# Minibinder mutations against an AlpA family transcriptional regulator

This site asks a binder to handle two kinds of chemistry at once. Aromatic and aliphatic side chains, which tend to shelter from water, lie beside acidic ones that need water or a polar partner. The surface belongs to an AlpA family transcriptional regulator from Rhodobacterales, and the binder is a helical miniprotein of 89 residues.

Target sequence: MQSRRETRLLSRVEVEEQYGIPKRYLEIAATRGEGPSIVRIGRLVRYRVCDIQKWLENSVEDMGNA

Starting binder: SIEADLEFMLAQLTPRLAEKLRQYFERNPEFARAVVESFRKEVSEREFRRIMRRLIARRGVTAKSIPFLQALTYLYRKGRKAREALAAQ

Predicted complex (target, then binder):
């Protein structure tokens, strides 16, 4: 099976706990259309593990001017 | 060696992220040295981020600097956790 970790939905608190990405950064980034892609479930905001991983990959690529 | 310690840390990440960071560190050895030195000294995550922010600032801060800092922090966190797990065996 495709890893359930990759499609698992995380809250901002869980993202901060697992990745070290500050919750406040995630909140502000979401209002600006930045940061990892979000999933909205009603008024709740969640993040797919795969989208967090892609976002991290892109940040390194962008810094290296790849 | 610096290379061996760095590869230990990178091994904790997904292949794509590890490869992108490896390529960056090959082109930017000052970051590689600082990451490994921090790892060897077991500096706190807060201190690691402070060190990385200083290096990023020396190159010029851009809109990409913050996401990059998060990627470096994740690498450091995963490396520290992996070493702790080995020590617990």
């Amino acid at each position: 099976m495709q890893s359930r970790r990759e499609t698992r939905l995380l809250s901002r608190v869980e993202v901060e706990e697992q990745y070290g990405i500050p919750k406040r950064y995630l909140e502000i980034a979401a209002t600006r259309g930045e940061g990892p892609s979000i999933v909205r479930i009603g008024r709740l905001v969640r993040y797919r593990v795969c989208d967090i991983q892609k976002w991290l990959e892109n940040s390194v690529e962008d810094m290296g001017n790849a | 060696s610096i290379e061996a310690d760095l590869e230990f840390m990178l091994a904790q990440l997904t292949p794509r992220l590890a490869e992108k960071l490896r390529q960056y560190f090959e082109r930017n050895p000052e970051f590689a040295r600082a990451v490994v030195e921090s790892f060897r000294k077991e500096v706190s995550e807060r201190e690691f981020r402070r060190i990385m922010r200083r290096l990023i600032a020396r190159r010029g801060v851009t809109a990409k600097s913050i996401p990059f800092l998060q990627a470096l922090t994740y690498l450091y966190r995963k490396g520290r956790k992996a070493r702790e797990a080995l020590a617990a065996q």

Every structure and outcome here is a computed prediction, and none comes from an assay. Each round makes one mutation in the binder and compares the result with the reference, the best design so far. Only improvements are carried forward.

## Round 1: Phe68Leu

Phe68, in binder helix 5, rests against target Val60 and Met63. For Phe68Leu, the model predicts essentially unaltered binding, so the starting design remains the reference.

Leucine only grazes target Ser59, while binder Tyr24 shifts from target Met63 and Gly64 onto Val60. This rearrangement may make up for the missing ring.

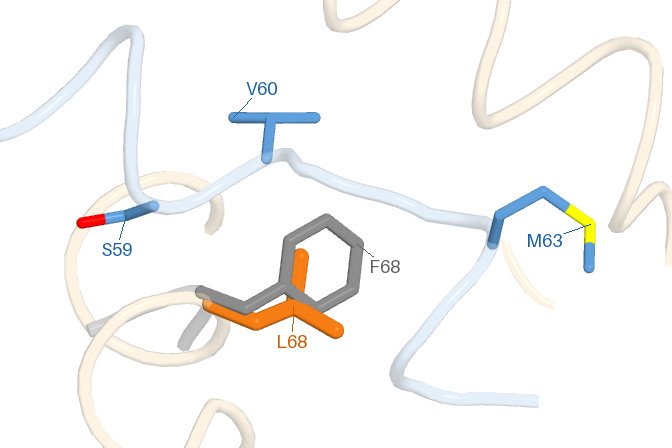
Phe68Leu with target Ser59, Val60 and Met63, showing the old side chain in gray, the new one in orange and target residues in blue. In every panel, a dashed line is a polar contact in that particular model; a bond that most other predictions lack is treated as absent in the text.

## Round 2: Tyr24Ser

Tyr24 extends from binder helix 2 to cover target Met63 and Gly64. The Tyr24Ser binder is predicted to be looser than the reference, and tyrosine stays.

Serine makes only faint contact with target Val60 and Gly64. It is probably too short to cover the same surface, and a new contact between binder Arg49 and target Pro22 does not offset the loss.

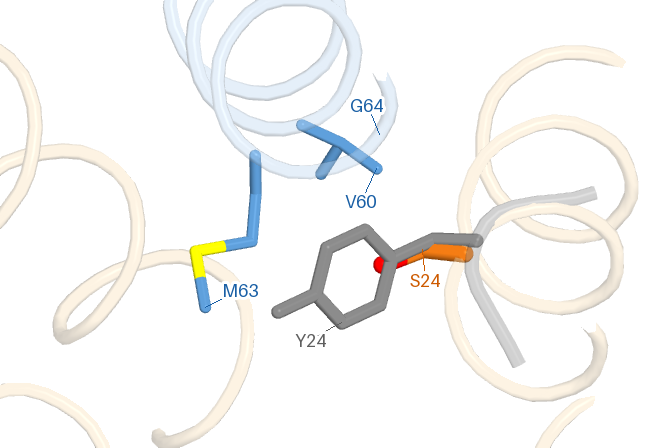
Tyr24Ser with target Val60, Met63 and Gly64.

## Round 3: Lys78Glu

Lys78, in binder helix 5, has no persistent contact with the target. After Lys78Glu, the computed affinity is higher, and this variant becomes the reference.

Glutamate just brushes target Gln18. Next door, binder Arg77 gains contact with target Tyr19 and loses a hydrogen bond to the backbone of target Glu16. The charge reversal may act by repositioning that arginine, since glutamate itself adds so little contact.

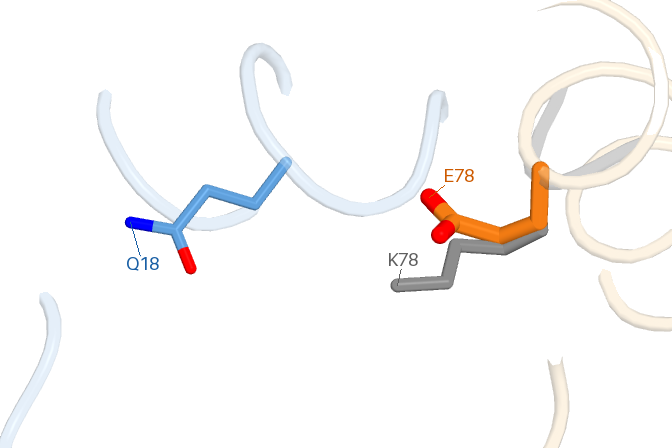
Lys78Glu with target Gln18.

## Round 4: Val61Ile

Val61 sits in a binder loop and does not engage the target. The predicted consequence of Val61Ile for complex formation is negligible, and valine is kept.

Isoleucine finds no partner either. Both residues are branched and nonpolar, and one extra carbon away from the interface probably changes little.

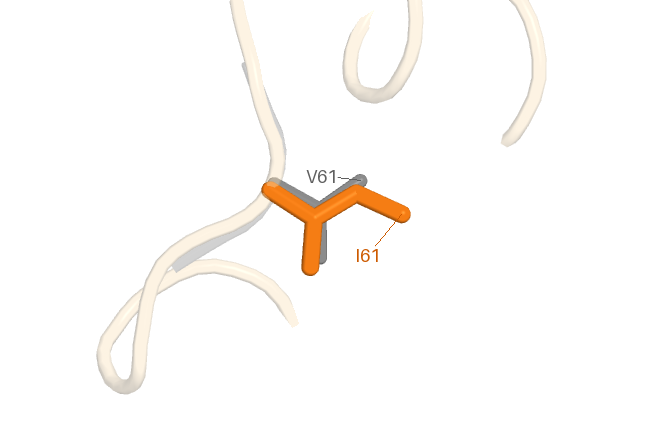
Val61Ile, with no target residue close enough to draw.

## Round 5: Phe68Ile

Phe68Ile replaces the helix 5 ring that lies against target Val60 and Met63. With this mutation, the binder is expected to bind less tightly, so phenylalanine stays.

Isoleucine only skims target Ser59 and Val60. Binder Tyr24 again moves onto target Val60, and binder Arg27 gains a salt bridge to target Asp62. Leucine gives up much the same contacts without penalty, so losing the ring cannot be the whole explanation. Isoleucine branches closer to the backbone, which may fit this helical position less well.

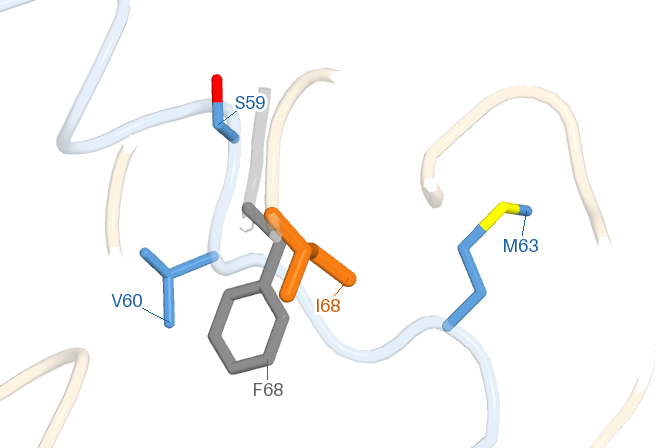
Phe68Ile with target Ser59, Val60 and Met63.

## Round 6: Thr14His

Thr14, in a binder loop, lightly touches target Gln53 and Glu57. All told, the Thr14His variant is predicted to bind more weakly and is set aside.

Histidine keeps both light contacts and adds another with target Glu6. These do not explain the loss, although the bulkier ring might suit the loop poorly.

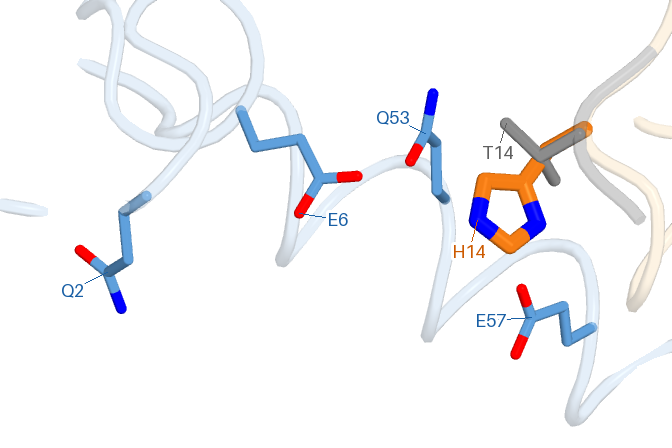
Thr14His with target Gln2, Glu6, Gln53 and Glu57.

## Round 7: Arg77Ile

Arg77, in binder helix 5, hydrogen bonds to the backbone of target Glu17 and lies against target Tyr19 and Gly20. Modelled binding for Arg77Ile is about unchanged, and the reference keeps arginine.

Isoleucine cannot form that hydrogen bond and scarcely reaches target Tyr19 and Gly20. Binder Arg49, however, gains a hydrogen bond to the backbone of target Gly20, so one polar contact may stand in for another.

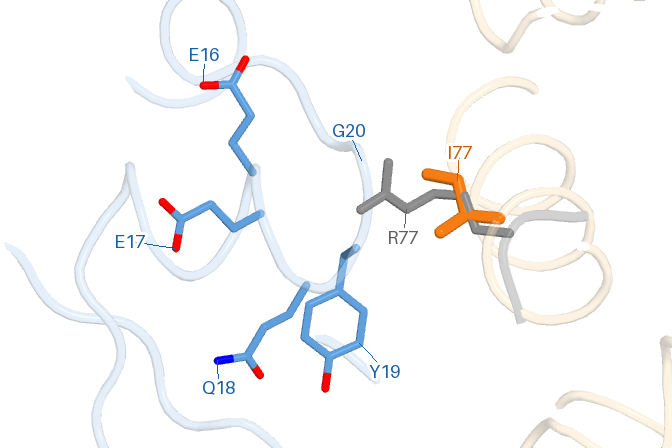
Arg77Ile with target Glu16, Glu17, Gln18, Tyr19 and Gly20.

## Round 8: Leu21Met

Leu21, in binder helix 2, presses against target Val60. The Leu21Met binder is predicted to be tighter than the reference and replaces it, carrying Lys78Glu along.

Methionine meets the same valine, while binder Ala71 eases away from target Leu56. No added contact accounts for the gain. Possibly the flexible, unbranched chain fits around target Val60 more comfortably while keeping the contact nonpolar.

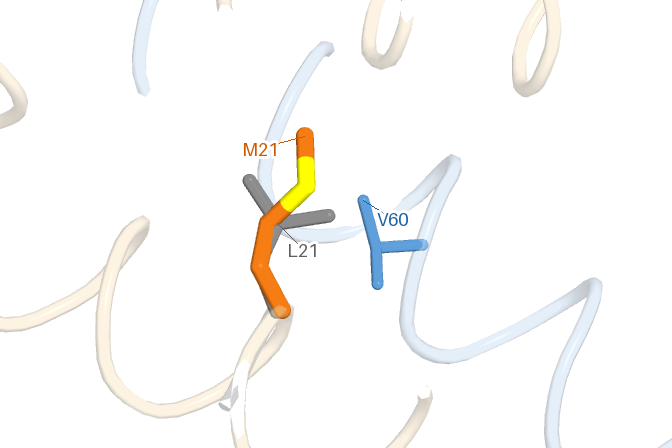
Leu21Met with target Val60.

## Round 9: Ala71Leu

Ala71, in binder helix 5, is just within reach of target Leu56 and Val60. After Ala71Leu, the predicted affinity is lower, and alanine is retained.

Leucine makes firm contact with target Leu56, but the surroundings rearrange. Binder Met21 loses target Val60, binder Tyr24 loses target Met63, and binder Lys20 loses its salt bridge to target Glu61. New contacts appear, including a hydrogen bond from binder Thr62 to target Glu61, yet the added bulk seems to displace more useful ones.

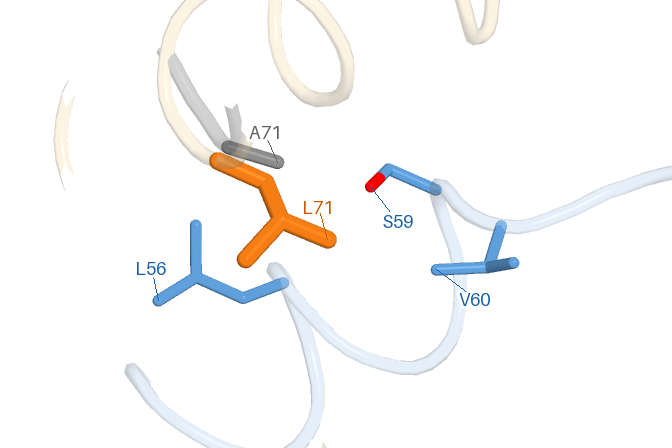
Ala71Leu with target Leu56, Ser59 and Val60.

## Round 10: Arg53Met

Arg53 lies in binder helix 4, with no lasting partner on the target. Arg53Met brings a predicted gain in complex formation and joins Leu21Met and Lys78Glu in the reference.

Methionine also stays clear of the target, and binder Lys64 loses its salt bridge to target Asp62. The contacts leave this gain unexplained. An effect on the binder's own packing is one possibility.

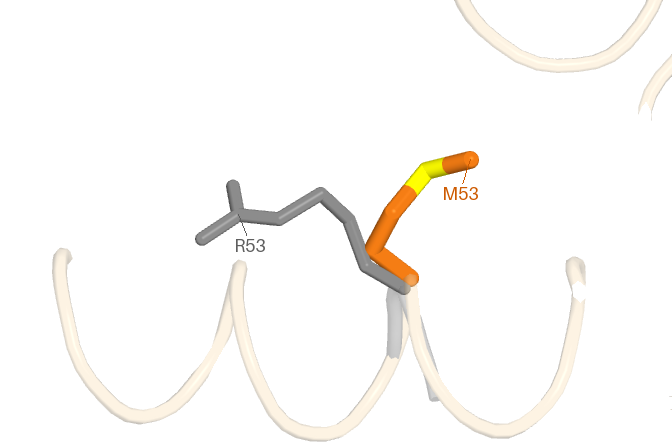
Arg53Met, with no target residue near enough to show.

## Round 11: Arg27Lys

Arg27, in binder helix 2, forms no stable target contact in the reference. With Arg27Lys, the binder is expected to bind about as tightly, and the mutation is not kept.

Lysine likewise has no target partner. It preserves the positive charge and a long, flexible chain, which probably makes the exchange easy to accommodate.

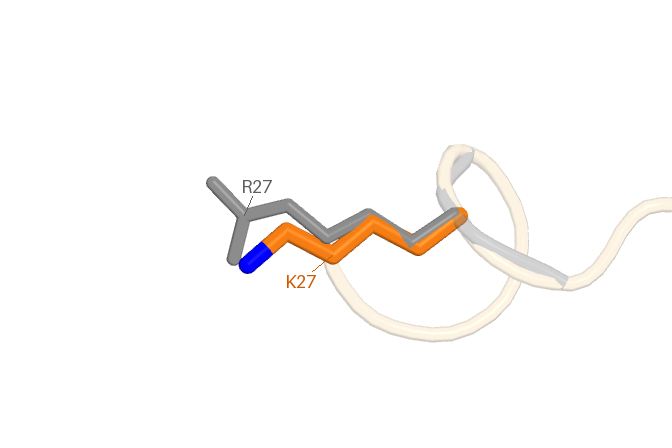
Arg27Lys, with no target residue within drawing range.

## Round 12: Tyr24His

Tyr24His puts a different ring at the helix 2 position that covers target Met63 and Gly64. This variant is predicted to bind far more weakly, and tyrosine remains.

Like serine, histidine only brushes target Val60 and Gly64. The salt bridge between binder Lys64 and target Asp62 returns without rescuing the design. Together, the two substitutions suggest that this patch needs tyrosine's reach and broad face, which a smaller, more polar ring cannot supply.

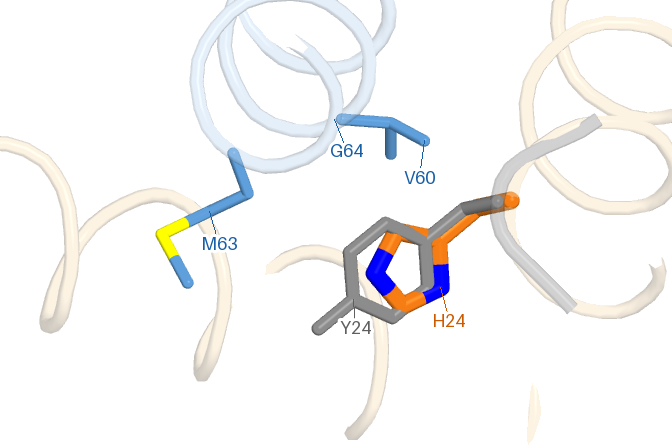
Tyr24His with target Val60, Met63 and Gly64.

## Round 13: Gln70Phe

Gln70, in binder helix 5, lies against target Ile21 and Trp55. For Gln70Phe, the model indicates no real change in binding, so glutamine stays.

Phenylalanine keeps both partners and adds target Pro22 and Tyr25. Binder Ala71 settles against target Leu56, and binder Pro67 trades its packing against target Ser59 for a backbone hydrogen bond. The wider footprint brings no evident advantage, and the contacts do not show why.

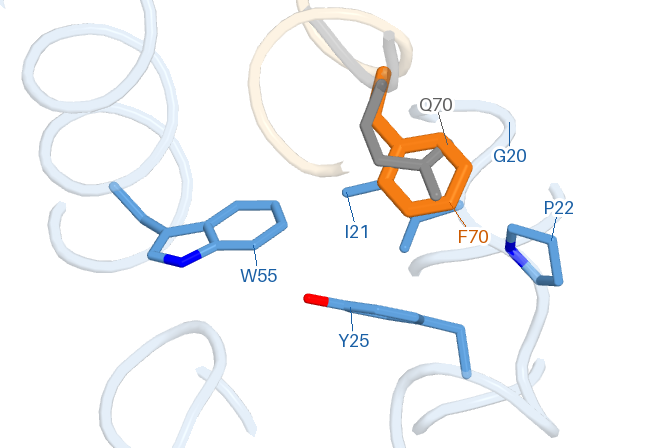
Gln70Phe with target Gly20, Ile21, Pro22, Tyr25 and Trp55.

## Round 14: Leu17Asp

Leu17, in binder helix 2, sits against target Leu56 and Glu57. The Leu17Asp binder is predicted to be much looser than the reference and is dropped.

The model cannot place this variant reliably, so its contacts are unknown. Aspartate would remove nonpolar cover from target Leu56 and put a negative charge beside target Glu57, and either could plausibly disrupt the interface.

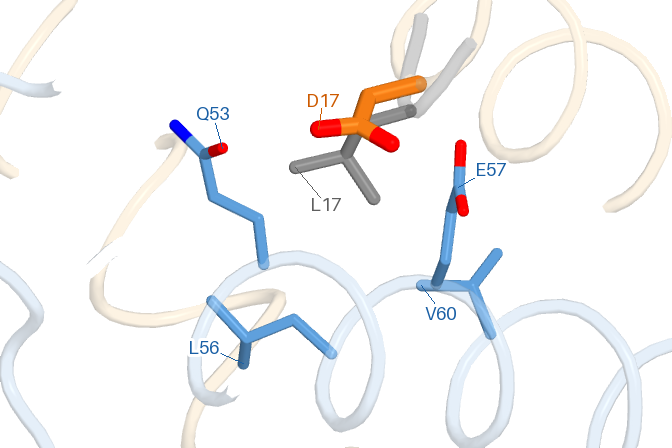
Leu17Asp with target Gln53, Leu56, Glu57 and Val60.

## Round 15: Pro67Leu

Pro67, early in binder helix 5, nestles against target Trp55 and Ser59. After Pro67Leu, the computed affinity is much lower, and proline is kept.

Leucine touches the same two residues, but binder Gln70 loses target Trp55. New contacts from binder Lys20 to target Glu57 and binder Ser65 to target Met63 do not compensate. Proline's compact, rigid ring may set a local shape that lets it share the tryptophan with binder Gln70.

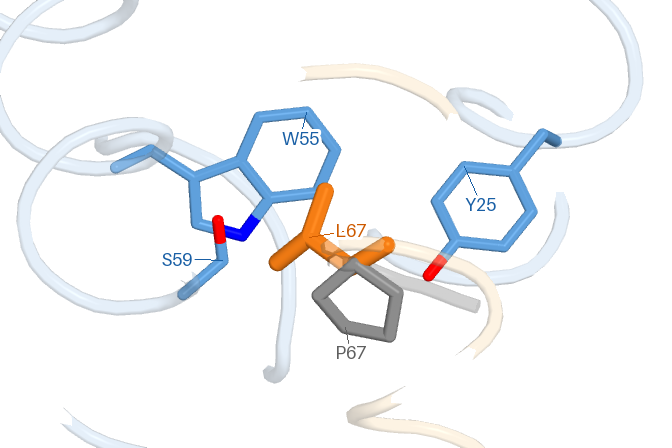
Pro67Leu with target Tyr25, Trp55 and Ser59.

## Round 16: Arg49Glu

Arg49, in binder helix 4, has only glancing contact with the target loop at Gly20 and Pro22. Arg49Glu makes no appreciable difference to predicted complex formation, and the reference stands.

Glutamate has no sustained contact with the target. Tolerance of a charge reversal suggests that this arginine contributes little in the reference, even though it engages the loop in some variants.

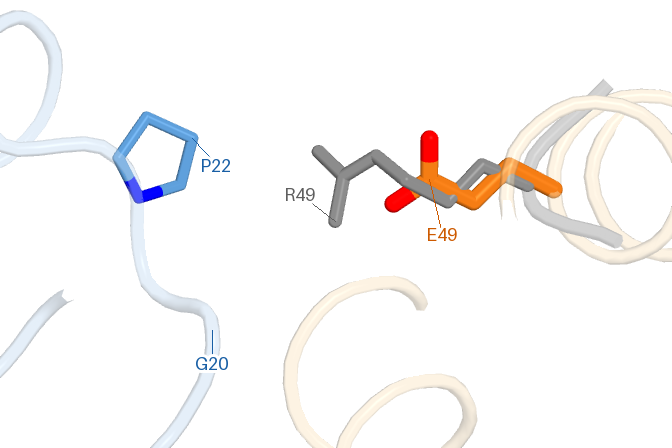
Arg49Glu with target Gly20 and Pro22.

## Round 17: Glu42Gly

Glu42 occupies a binder loop away from the interface. With Glu42Gly, the binder is expected to hold the target about as tightly, and glutamate stays.

Glycine makes no target contact either. The loop can apparently absorb both the lost charge and the added backbone freedom.

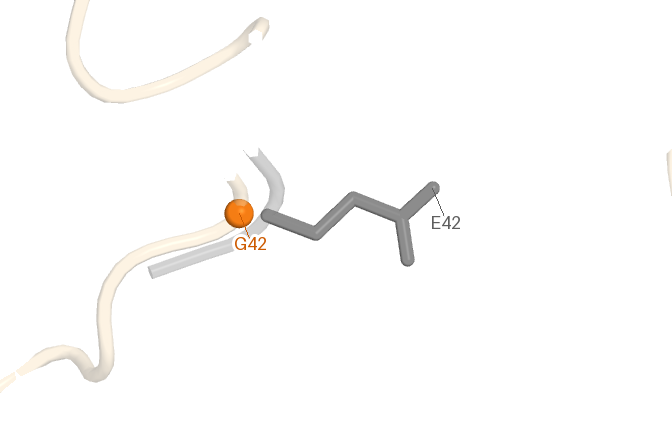
Glu42Gly, with no target residue close enough to appear.

## Round 18: Ala71Leu with Arg53Met present

Ala71Leu now enters a reference that includes Arg53Met, where the helix 5 alanine lightly touches target Leu56, Ser59 and Val60. All told, the variant is predicted to bind far more weakly and is not carried forward.

Leucine again gains target Leu56 while binder Met21 loses target Val60. Binder Lys20 shifts its packing from target Glu61 to Glu57, and target Ser59 passes from binder Pro67 to binder Phe68. The similar disturbance in two backgrounds suggests that there is too little room for leucine here.

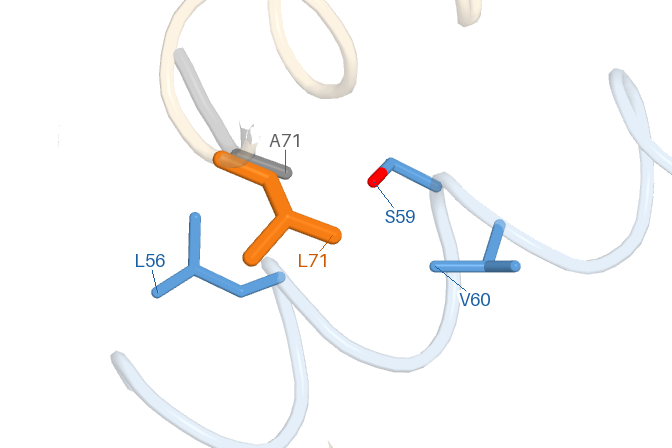
Ala71Leu in the Arg53Met background, with target Leu56, Ser59 and Val60.

## The final design: Leu21Met, Arg53Met and Lys78Glu

The best design overall is the reference set in round 10. With these three mutations, its predicted binding is far better than that of the starting design, and its interface is modelled with confidence.

Final binder: SIEADLEFMLAQLTPRLAEKMRQYFERNPEFARAVVESFRKEVSEREFRRIMMRLIARRGVTAKSIPFLQALTYLYREGRKAREALAAQ

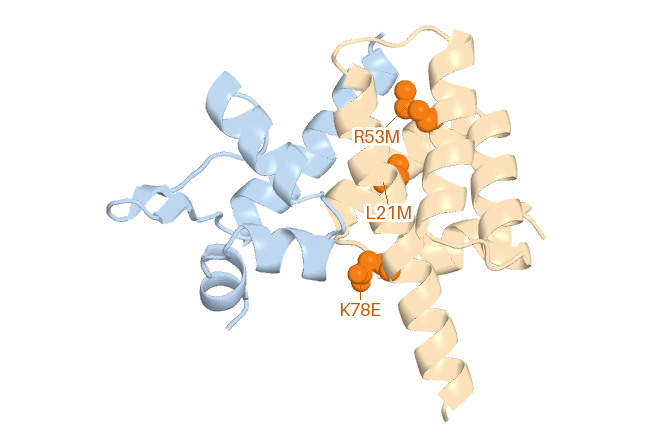
The whole final complex, with the target in pale blue, the binder in pale orange and the side chains from Leu21Met, Arg53Met and Lys78Glu as orange spheres.

## What this target wants from a binder

The predictions favor closely fitted, largely nonpolar contact along the target's helical stretch from Trp55 to Gly64. On binder helix 2, that means leucine at position 17 against target Leu56, flexible methionine at 21 against target Val60, and a large tyrosine ring at 24 over target Met63 and Gly64. Binder Arg16 and Lys20 add salt bridges to target Glu57 and Glu61, though neither is tested by mutation.

On binder helix 5, the predictions favor proline at 67 against target Trp55 and a small residue at 71. Position 68 accepts phenylalanine or leucine, while Gln70 and Arg77 each tolerate a nonpolar replacement without benefit. Binder Ile66, against target Tyr25, and binder Tyr74, against target Tyr19 and Leu56, extend the interface but remain untested. Glutamate at binder position 78 and methionine at 53 are preferred, apparently for indirect reasons.

The largest predicted losses come from aspartate at binder position 17, histidine at 24, and leucine at 67 or 71. Serine at 24, isoleucine at 68 and histidine at 14 are also disfavored. Extra hydrophobic bulk is no sure route to tighter predicted binding, and is best avoided where it pushes neighboring side chains off the target.